Interviewer: The target is a histidine kinase dimerisation/phosphoacceptor domain-containing protein from Alienimonas: MSLPPASPDPDRLRQLGHDVKTYLGIVTMGLELLPALRDDPAQFDAMLAEIRSEGIAPLRELVAELAGDAAA

The starting antibody Fv is: VH: QVQLQESGPGLVAPSQSLSITCTVSGFSLSDLLVNWVRQPPGKGLEWLGMIWLDGSADYNSALKSRLSISKDNSKSQVFLKMNSLHTDDTARYYCARTFLLALGYWGQGTTLTVSS VL: DIVLTQSPASLSASVGETVTITCRASGNVKNKLAWYQQKQGKSPQLLVYYASKLADGVPSRFSGSGSGTQYSLKINSLQPEDFGSYYCQHLYRAPYTFGGGTKLEIK

A model of the two together, with the target as the first chain:
Amino acid sequence: MSLPPASPDPDRLRQLGHDVKTYLGIVTMGLELLPALRDDPAQFDAMLAEIRSEGIAPLRELVAELAGDAAA
Amino acid sequence: QVQLQESGPGLVAPSQSLSITCTVSGFSLSDLLVNWVRQPPGKGLEWLGMIWLDGSADYNSALKSRLSISKDNSKSQVFLKMNSLHTDDTARYYCARTFLLALGYWGQGTTLTVSS
Amino acid sequence: DIVLTQSPASLSASVGETVTITCRASGNVKNKLAWYQQKQGKSPQLLVYYASKLADGVPSRFSGSGSGTQYSLKINSLQPEDFGSYYCQHLYRAPYTFGGGTKLEIK
């Protein structure tokens, strides 16, 4: 049984919403660029890694925090 | 083919508010990232902000207290509002679409003059 | 905020010359750097995206290069239509600031 969820702080909710939008924006713009890099494998791989490390991974961290998985 | 066109009031008195509209055609606005950029006469380009797909926006740090960007996807319109105008806000105002991590499509711009 | 410093601020050159314009970022922009050309009285037009990729329709005499904090635009064999202003912009993290511009004038 998890602890009762704390009442959301409006400032925390605003920051969380901003962070989600920021990371989703990085993923969206990166995916739009990838096809233009298909003839440059080094840059394609670098952009793909960046989408993972700067977009997807931070989003997964935020989702884990919301679900309580990262509470430890 | 994506096209952007700005429309605005042309001349505004100091302390009033500016509202400029960017009309988009050729693509669904719901799929686009749209930027506002201005250029004072004889000077360089200044990024003002960008509206994300979900309608939230990021702003120029120095101007964010006076700026608001919004859109109406059903009308294919993006709006720039700026409060508390002063003569330094005189510039050509452009809307531009982000494409390939660059501003790939630009409107023709509309001139705003802030004068007594 | 990341600041982009362009140099030179102005440059005079003759048709047929090769010129290089530089853009230095105050932090790593990870190749998310674009170059624009603006002819007098016209809207800016995209020349280079992602540091080195030419936009459609841009002549091959234009090339972009660089990484990290140092980027350059090179124009080989200048043509009369190349005179105007050039701007770099980063699209790494908002605010997506521009450089101060470089005015390229005919000598």
């Amino acid at each position: 049984m998890s602890l009762p969820p704390a009442s959301p702080d409006p400032d925390r909710l605003r920051q969380l919403g901003h962070d989600v939008k920021t990371y989703l924006g990085i993923v969206t713009m990166g995916l739009e660029l990838l096809p233009a890099l298909r003839d440059d494998p080094a840059q394609f791989d670098a952009m793909l890694a960046e989408i993972r490390s700067e977009g997807i991974a931070p989003l997964r961290e935020l989702v884990a925090e919301l679900a309580g998985d990262a509470a430890a | 083919q994506v096209q952007l066109q700005e429309s605005g009031p042309g001349l505004v008195a100091p302390s009033q508010s500016l509202s400029i509209t960017c009309t988009v055609s050729g693509f669904s606005l719901s799929d686009l990232l749209v930027n506002w950029v201005r250029q004072p006469p004889g000077k360089g380009l200044e990024w003002l902000g960008m509206i994300w797909l979900d309608g939230s926006a990021d702003y120029n740090s120095a101007l964010k207290s006076r700026l608001s960007i919004s859109k109406d996807n059903s009308k294919s319109q993006v709006f720039l509002k700026m409060n508390s105008l002063h003569t330094d806000d005189t510039a050509r105002y452009y809307c531009a679409r982000t494409f390939l991590l660059a501003l790939g499509y630009w409107g023709q711009g509309t001139t705003l003059t802030v004068s007594s | 905020d990341i600041v982009l410093t362009q140099s030179p601020a102005s440059l005079s050159a003759s048709v047929g010359e090769t010129v290089t314009i530089t853009c230095r970022a105050s932090g790593n922009v990870k190749n998310k750097l674009a170059w624009y050309q603006q002819k007098q009285g016209k809207s800016p037009q995209l020349l280079v995206y992602y540091a080195s990729k030419l936009a459609d329709g841009v002549p091959s005499r234009f090339s972009g290069s660089g990484s990290g904090t140092q980027y350059s635009l090179k124009i080989n064999s200048l043509q009369p239509e190349d005179f105007g202003s050039y701007y770099c912009q980063h699209l790494y993290r908002a605010p997506y600031t521009f450089g101060g511009g470089t005015k390229l004038e005919i000598k």

Where does it sit?

Designer: On a largely helical surface, where hydrophobic Met29, Leu33, Leu37 and Met47 lie among acidic Glu32, Asp40, Glu50 and Glu54. Numbering is sequential along each chain; antibody residues are marked heavy or light, and the rest are the target's. All structures and binding effects here are computed, reflecting how a prediction model rates the interface, and none is measured.

Interviewer: What does heavy Leu100Ile do, in CDR-H3?

Designer: Predicted affinity is unchanged. Leucine rests against target Leu33, while isoleucine only grazes it, Glu32 and Ala36. The exact side-chain shape seems to matter little.

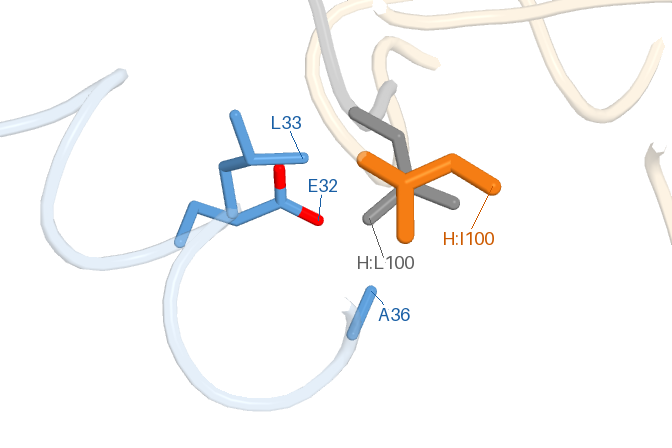
Heavy Leu100Ile near Glu32, Leu33 and Ala36, with the old side chain gray, the new one orange and target residues blue. Each close-up shows one of several predicted models, with close polar atoms joined by dashes; only those that persist from model to model count as bonds in the text.

Interviewer: And light Leu91Phe, in CDR-L3?

Designer: It ranks about level. Leucine makes no lasting target contact, and the larger ring just brushes Met29. Light Lys30 also loses its salt bridge to Glu54.

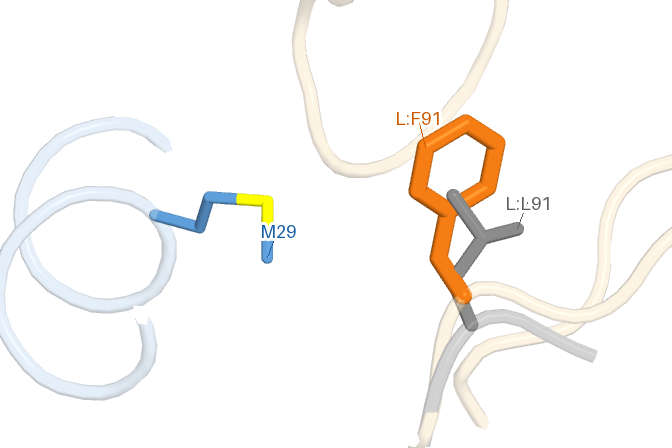
Light Leu91Phe beside Met29.

Interviewer: What about heavy Arg97Lys?

Designer: Predicted affinity holds steady. Either positive side chain forms a salt bridge from CDR-H3 to Glu32.

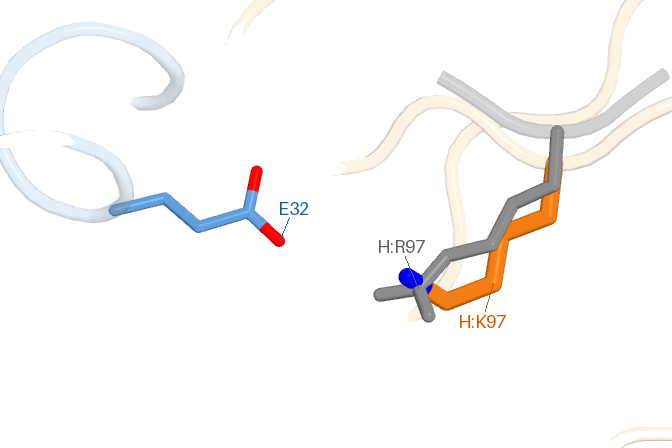
Heavy Arg97Lys with Glu32.

Interviewer: Heavy Phe99Gly, in the same loop?

Designer: That is expected to hurt. The ring lies against Glu32, and with glycine the complex cannot be placed reliably. Lost packing or a floppier loop could be responsible.

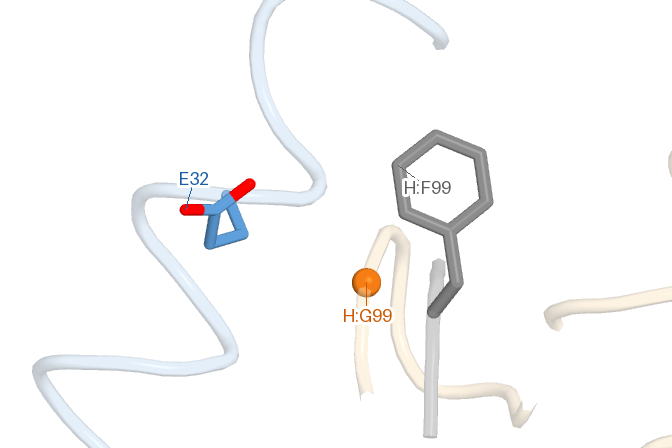
Heavy Phe99Gly near Glu32.

Interviewer: How does light Asn31Ser fare, in CDR-L1?

Designer: It is predicted to be neutral. Asparagine's faint contact with Gln43 disappears, while light Lys53 gains a hydrogen bond to that residue. The parent sequence is still the starting one.

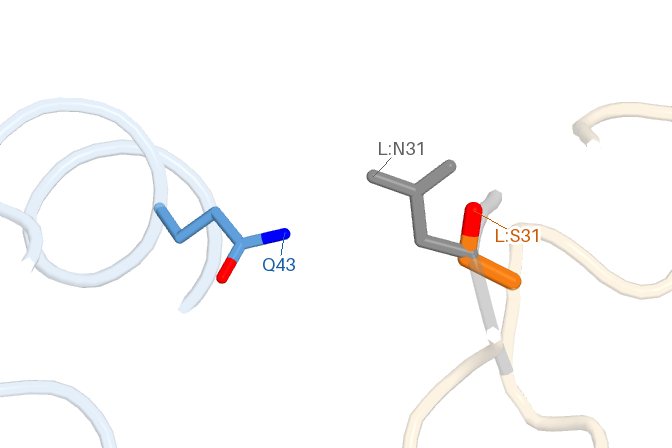
Light Asn31Ser near Gln43.

Interviewer: What happens with heavy Leu101Tyr, in CDR-H3?

Designer: Predicted affinity increases, and this mutant becomes the parent sequence. Tyrosine keeps leucine's contacts with Met29 and target Leu33 and also reaches Met47, probably filling the hydrophobic patch better. Heavy Leu100 gains packing and a backbone hydrogen bond with Glu32, and light Tyr92 now hydrogen-bonds to Glu54.

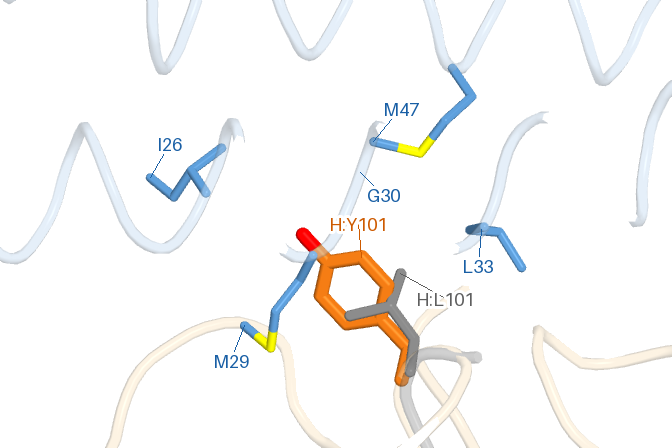
Heavy Leu101Tyr among Ile26, Met29, Gly30, Leu33 and Met47.

Interviewer: And heavy Tyr101Asn?

Designer: Predicted affinity falls sharply. Asparagine makes hydrogen bonds with Met29's backbone and Glu32 but no longer reaches Met47, and heavy Leu33, Phe99 and Leu100 all lose packing contacts. A small polar group seems a poor substitute for the ring.

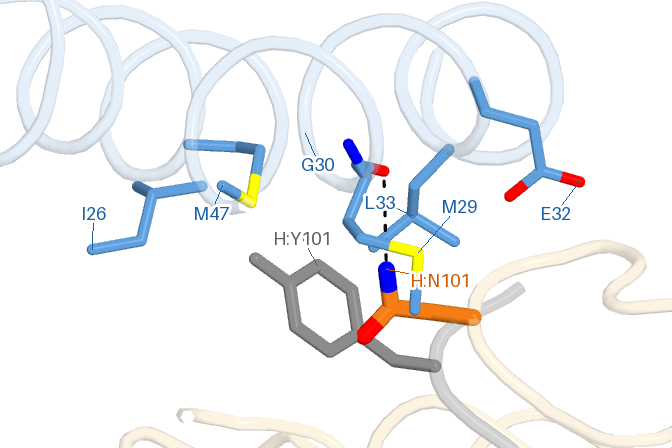
Heavy Tyr101Asn with Met29, Glu32, Leu33 and Met47.

Interviewer: What does light Lys32Met do, in CDR-L1?

Designer: It is predicted to stabilize the complex, so it joins the parent sequence. Lysine touches Met47 and forms a salt bridge with Glu50; methionine simply leans on Glu50, and light Lys30 takes over the bridge. Heavy Thr98 now meets Met29, and light Ser52 hydrogen-bonds to Gln43. An uncharged chain may sit more comfortably beside the hydrophobic patch.

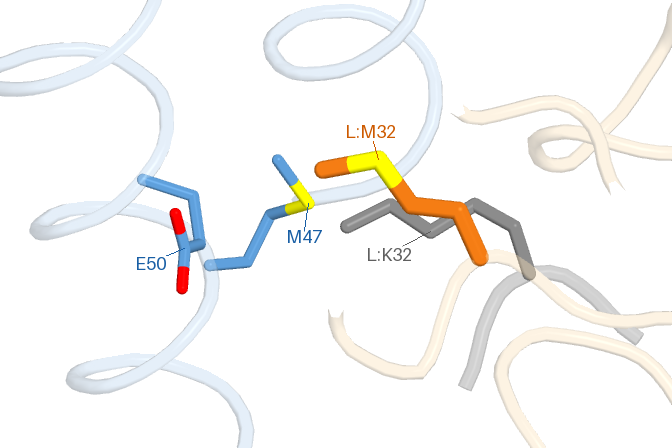
Light Lys32Met with Met47 and Glu50.

Interviewer: Light Ser52Arg, in CDR-L2?

Designer: Predicted affinity stays much the same, so serine remains. Arginine keeps the Gln43 hydrogen bond and adds a salt bridge to Asp40, and heavy Asp58 pairs with Lys21. The contacts don't explain the lack of gain.

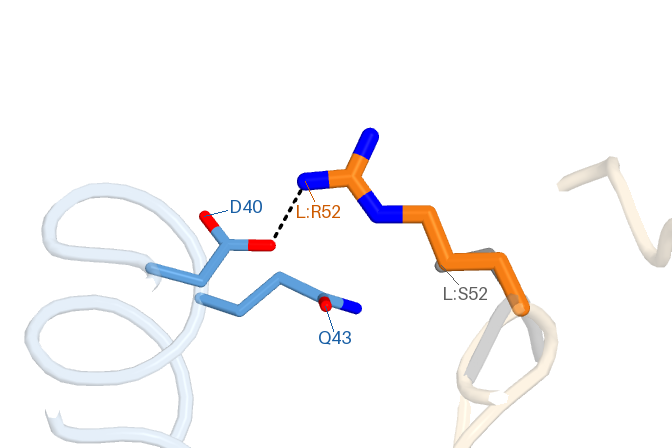
Light Ser52Arg with Asp40 and Gln43.

Interviewer: What about light Lys30Asp, in CDR-L1?

Designer: This mutant ranks lower. Lysine forms salt bridges with Glu50 and Glu54, whereas aspartate puts a negative charge near Glu50, which probably repels it. Light Tyr92 also loses hold of Glu54.

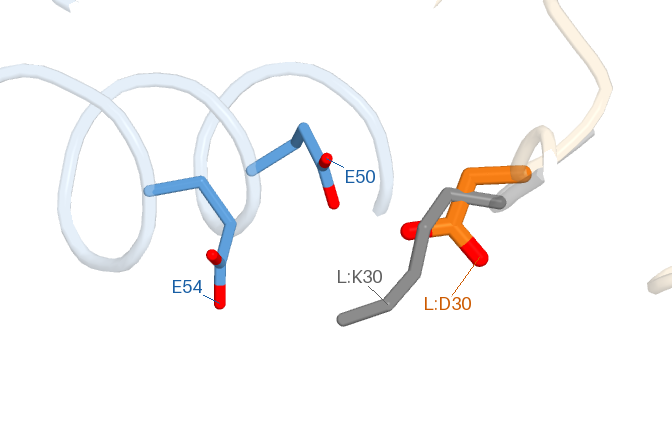
Light Lys30Asp near Glu50 and Glu54.

Interviewer: And heavy Thr98Asp, in CDR-H3?

Designer: It is predicted to destabilize the complex severely. Threonine sits against Met29, and the mutant has no dependable modelled arrangement. Burying a charge beside methionine may be the cost.

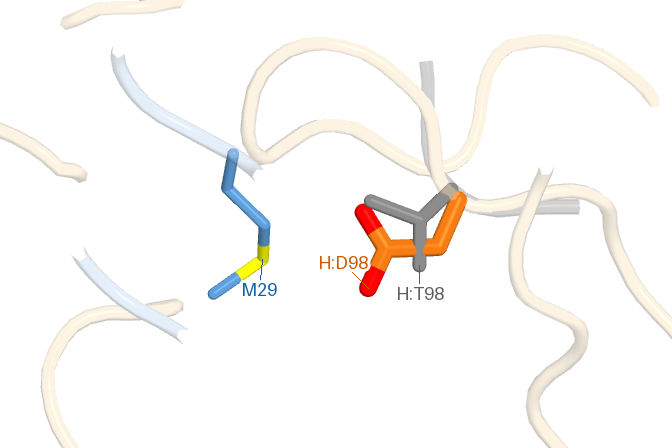
Heavy Thr98Asp near Met29, laid onto the earlier design's pose.

Interviewer: Light Ser52Thr?

Designer: No real change in affinity is predicted. Both hydroxyl side chains hydrogen-bond to Gln43, and the extra methyl apparently adds little.

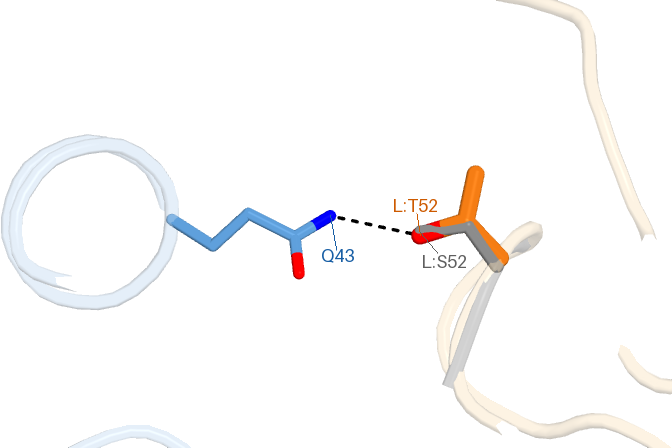
Light Ser52Thr with Gln43.

Interviewer: How does light Lys30Arg fare?

Designer: Predicted affinity rises, and the mutation is carried forward. Arginine retains both salt bridges and lies against Glu54 as well as Glu50, so its broad charged end may span the pair better. Elsewhere, heavy Asp58 gains a salt bridge with Lys21.

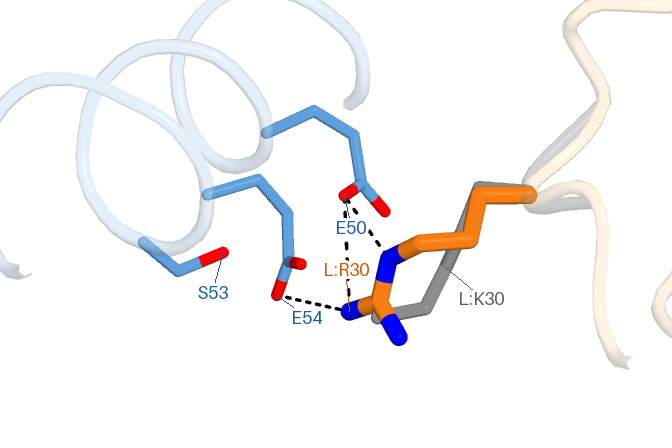
Light Lys30Arg with Glu50, Ser53 and Glu54.

Interviewer: What does heavy Thr98Ile do?

Designer: It ranks alongside the parent sequence, which keeps threonine. Both contact Met29, so either uncharged, branched side chain appears to fit. Heavy Trp52 gains contact with Lys21, while light Tyr96 loses Met29.

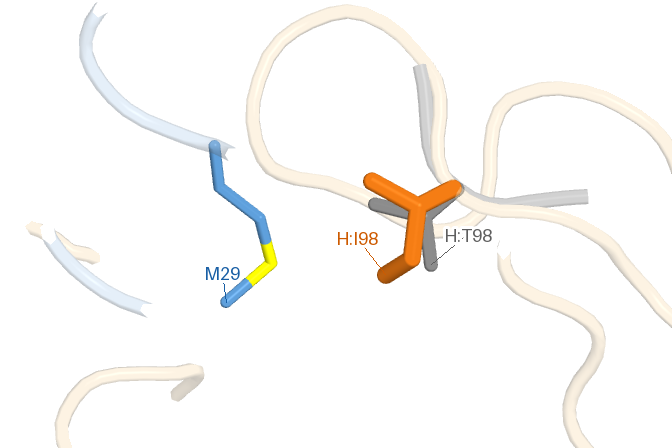
Heavy Thr98Ile beside Met29.

Interviewer: And heavy Leu33Gln, in CDR-H1?

Designer: Predicted affinity decreases steeply. Leucine nestles against Met29, but polar glutamine only skims it and Thr28, suggesting that hydrophobic cover matters here. Lys21 also trades its bonds to heavy Ala57 and Asp58 for one to heavy Ser56.

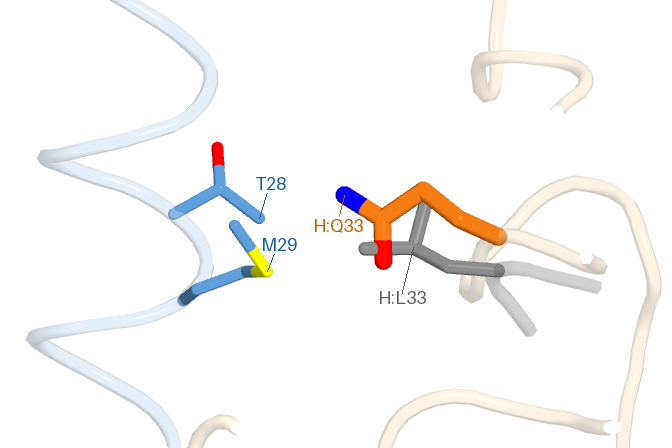
Heavy Leu33Gln near Thr28 and Met29.

Interviewer: Light Tyr92Glu, in CDR-L3?

Designer: The mutation is expected to hurt. Tyrosine covers Ile26 and hydrogen-bonds to Glu54; glutamate hardly reaches Ile26 and brings negative charge toward an acidic patch. Light Arg30 loses its Glu54 bridge, and contacts with Met47 are lost too.

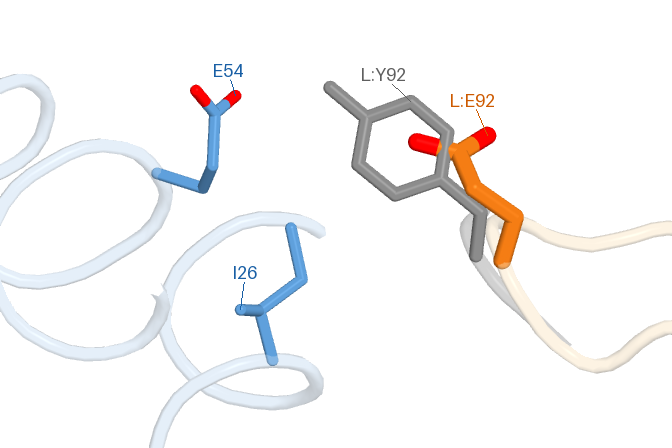
Light Tyr92Glu with Ile26 and Glu54.

Interviewer: What about light Tyr50His, in CDR-L2?

Designer: It ranks far lower. Tyrosine spreads across target Leu33, Leu37, Gln43 and Met47, hydrogen-bonding to Met47's backbone. Histidine keeps the leucines and hydrogen-bonds to Gln43, but is probably too short to reach Met47.

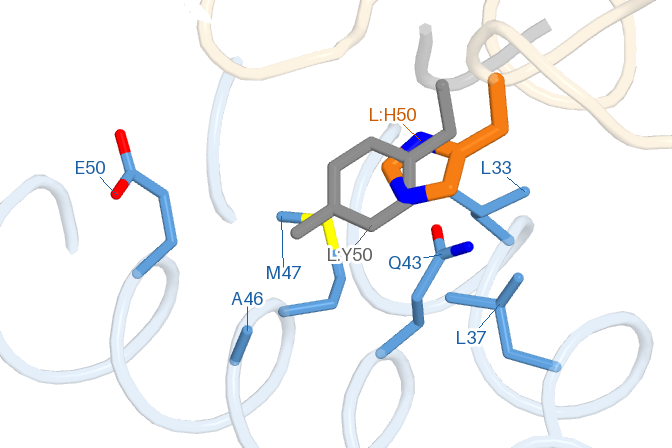
Light Tyr50His with Leu33, Leu37, Gln43 and Met47.

Interviewer: And heavy Tyr101Phe?

Designer: Predicted affinity falls. Phenylalanine keeps tyrosine's contacts with Met29, Gly30, target Leu33 and Met47, and adds Ile26, so local contacts don't explain the drop. The missing hydroxyl may alter how the antibody sits: heavy Phe99 leaves Glu32, and the bonds to Lys21 rearrange.

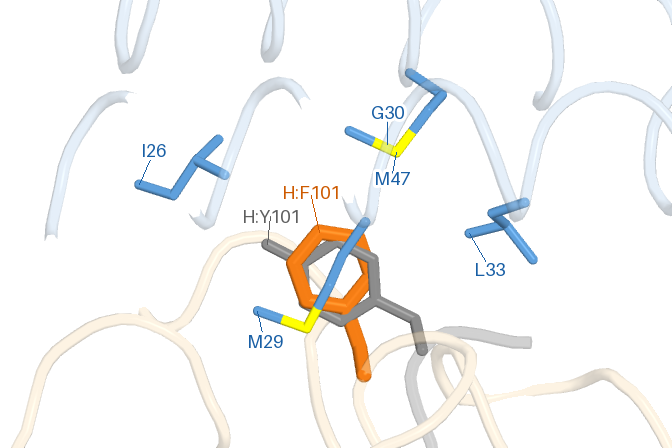
Heavy Tyr101Phe among Ile26, Met29, Gly30, Leu33 and Met47.

Interviewer: Which design ranks highest overall?

Designer: The one carrying heavy Leu101Tyr and light Lys30Arg/Lys32Met. It ranks far higher than the start, though its predicted interface is only moderately confident and real binding is unknown. Its sequence is: VH: QVQLQESGPGLVAPSQSLSITCTVSGFSLSDLLVNWVRQPPGKGLEWLGMIWLDGSADYNSALKSRLSISKDNSKSQVFLKMNSLHTDDTARYYCARTFLYALGYWGQGTTLTVSS VL: DIVLTQSPASLSASVGETVTITCRASGNVRNMLAWYQQKQGKSPQLLVYYASKLADGVPSRFSGSGSGTQYSLKINSLQPEDFGSYYCQHLYRAPYTFGGGTKLEIK

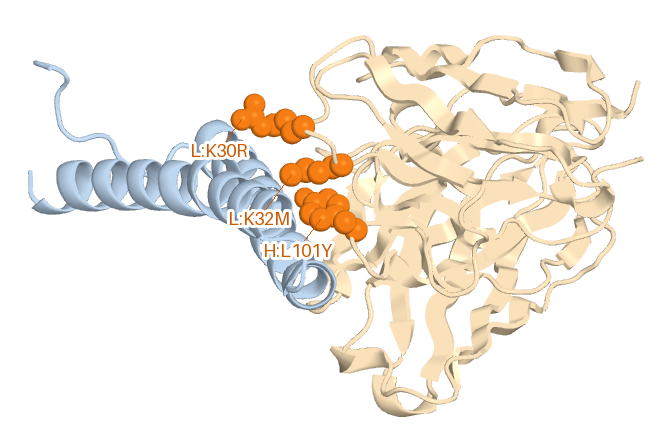
The final complex, with the target pale blue, the antibody pale orange and side chains that differ from the start as orange spheres.

Interviewer: What does this target want from a binder?

Designer: The predictions favor a well-covered hydrophobic center. That means tyrosines at heavy 101 and light 50, both reaching target Leu33 and Met47, with leucine at heavy 33 and an uncharged residue at heavy 98 against Met29. Heavy 99 does better with phenylalanine than glycine. By Glu50 and Glu54, they favor arginine at light 30, methionine at light 32 and tyrosine at light 92. Heavy 97 and 100 and light 31, 52 and 91 tolerate the substitutions tried.

They disfavor acidic side chains near those glutamates or Met29, polar replacements in the hydrophobic center, and trimming either central tyrosine, even by just the hydroxyl at heavy 101.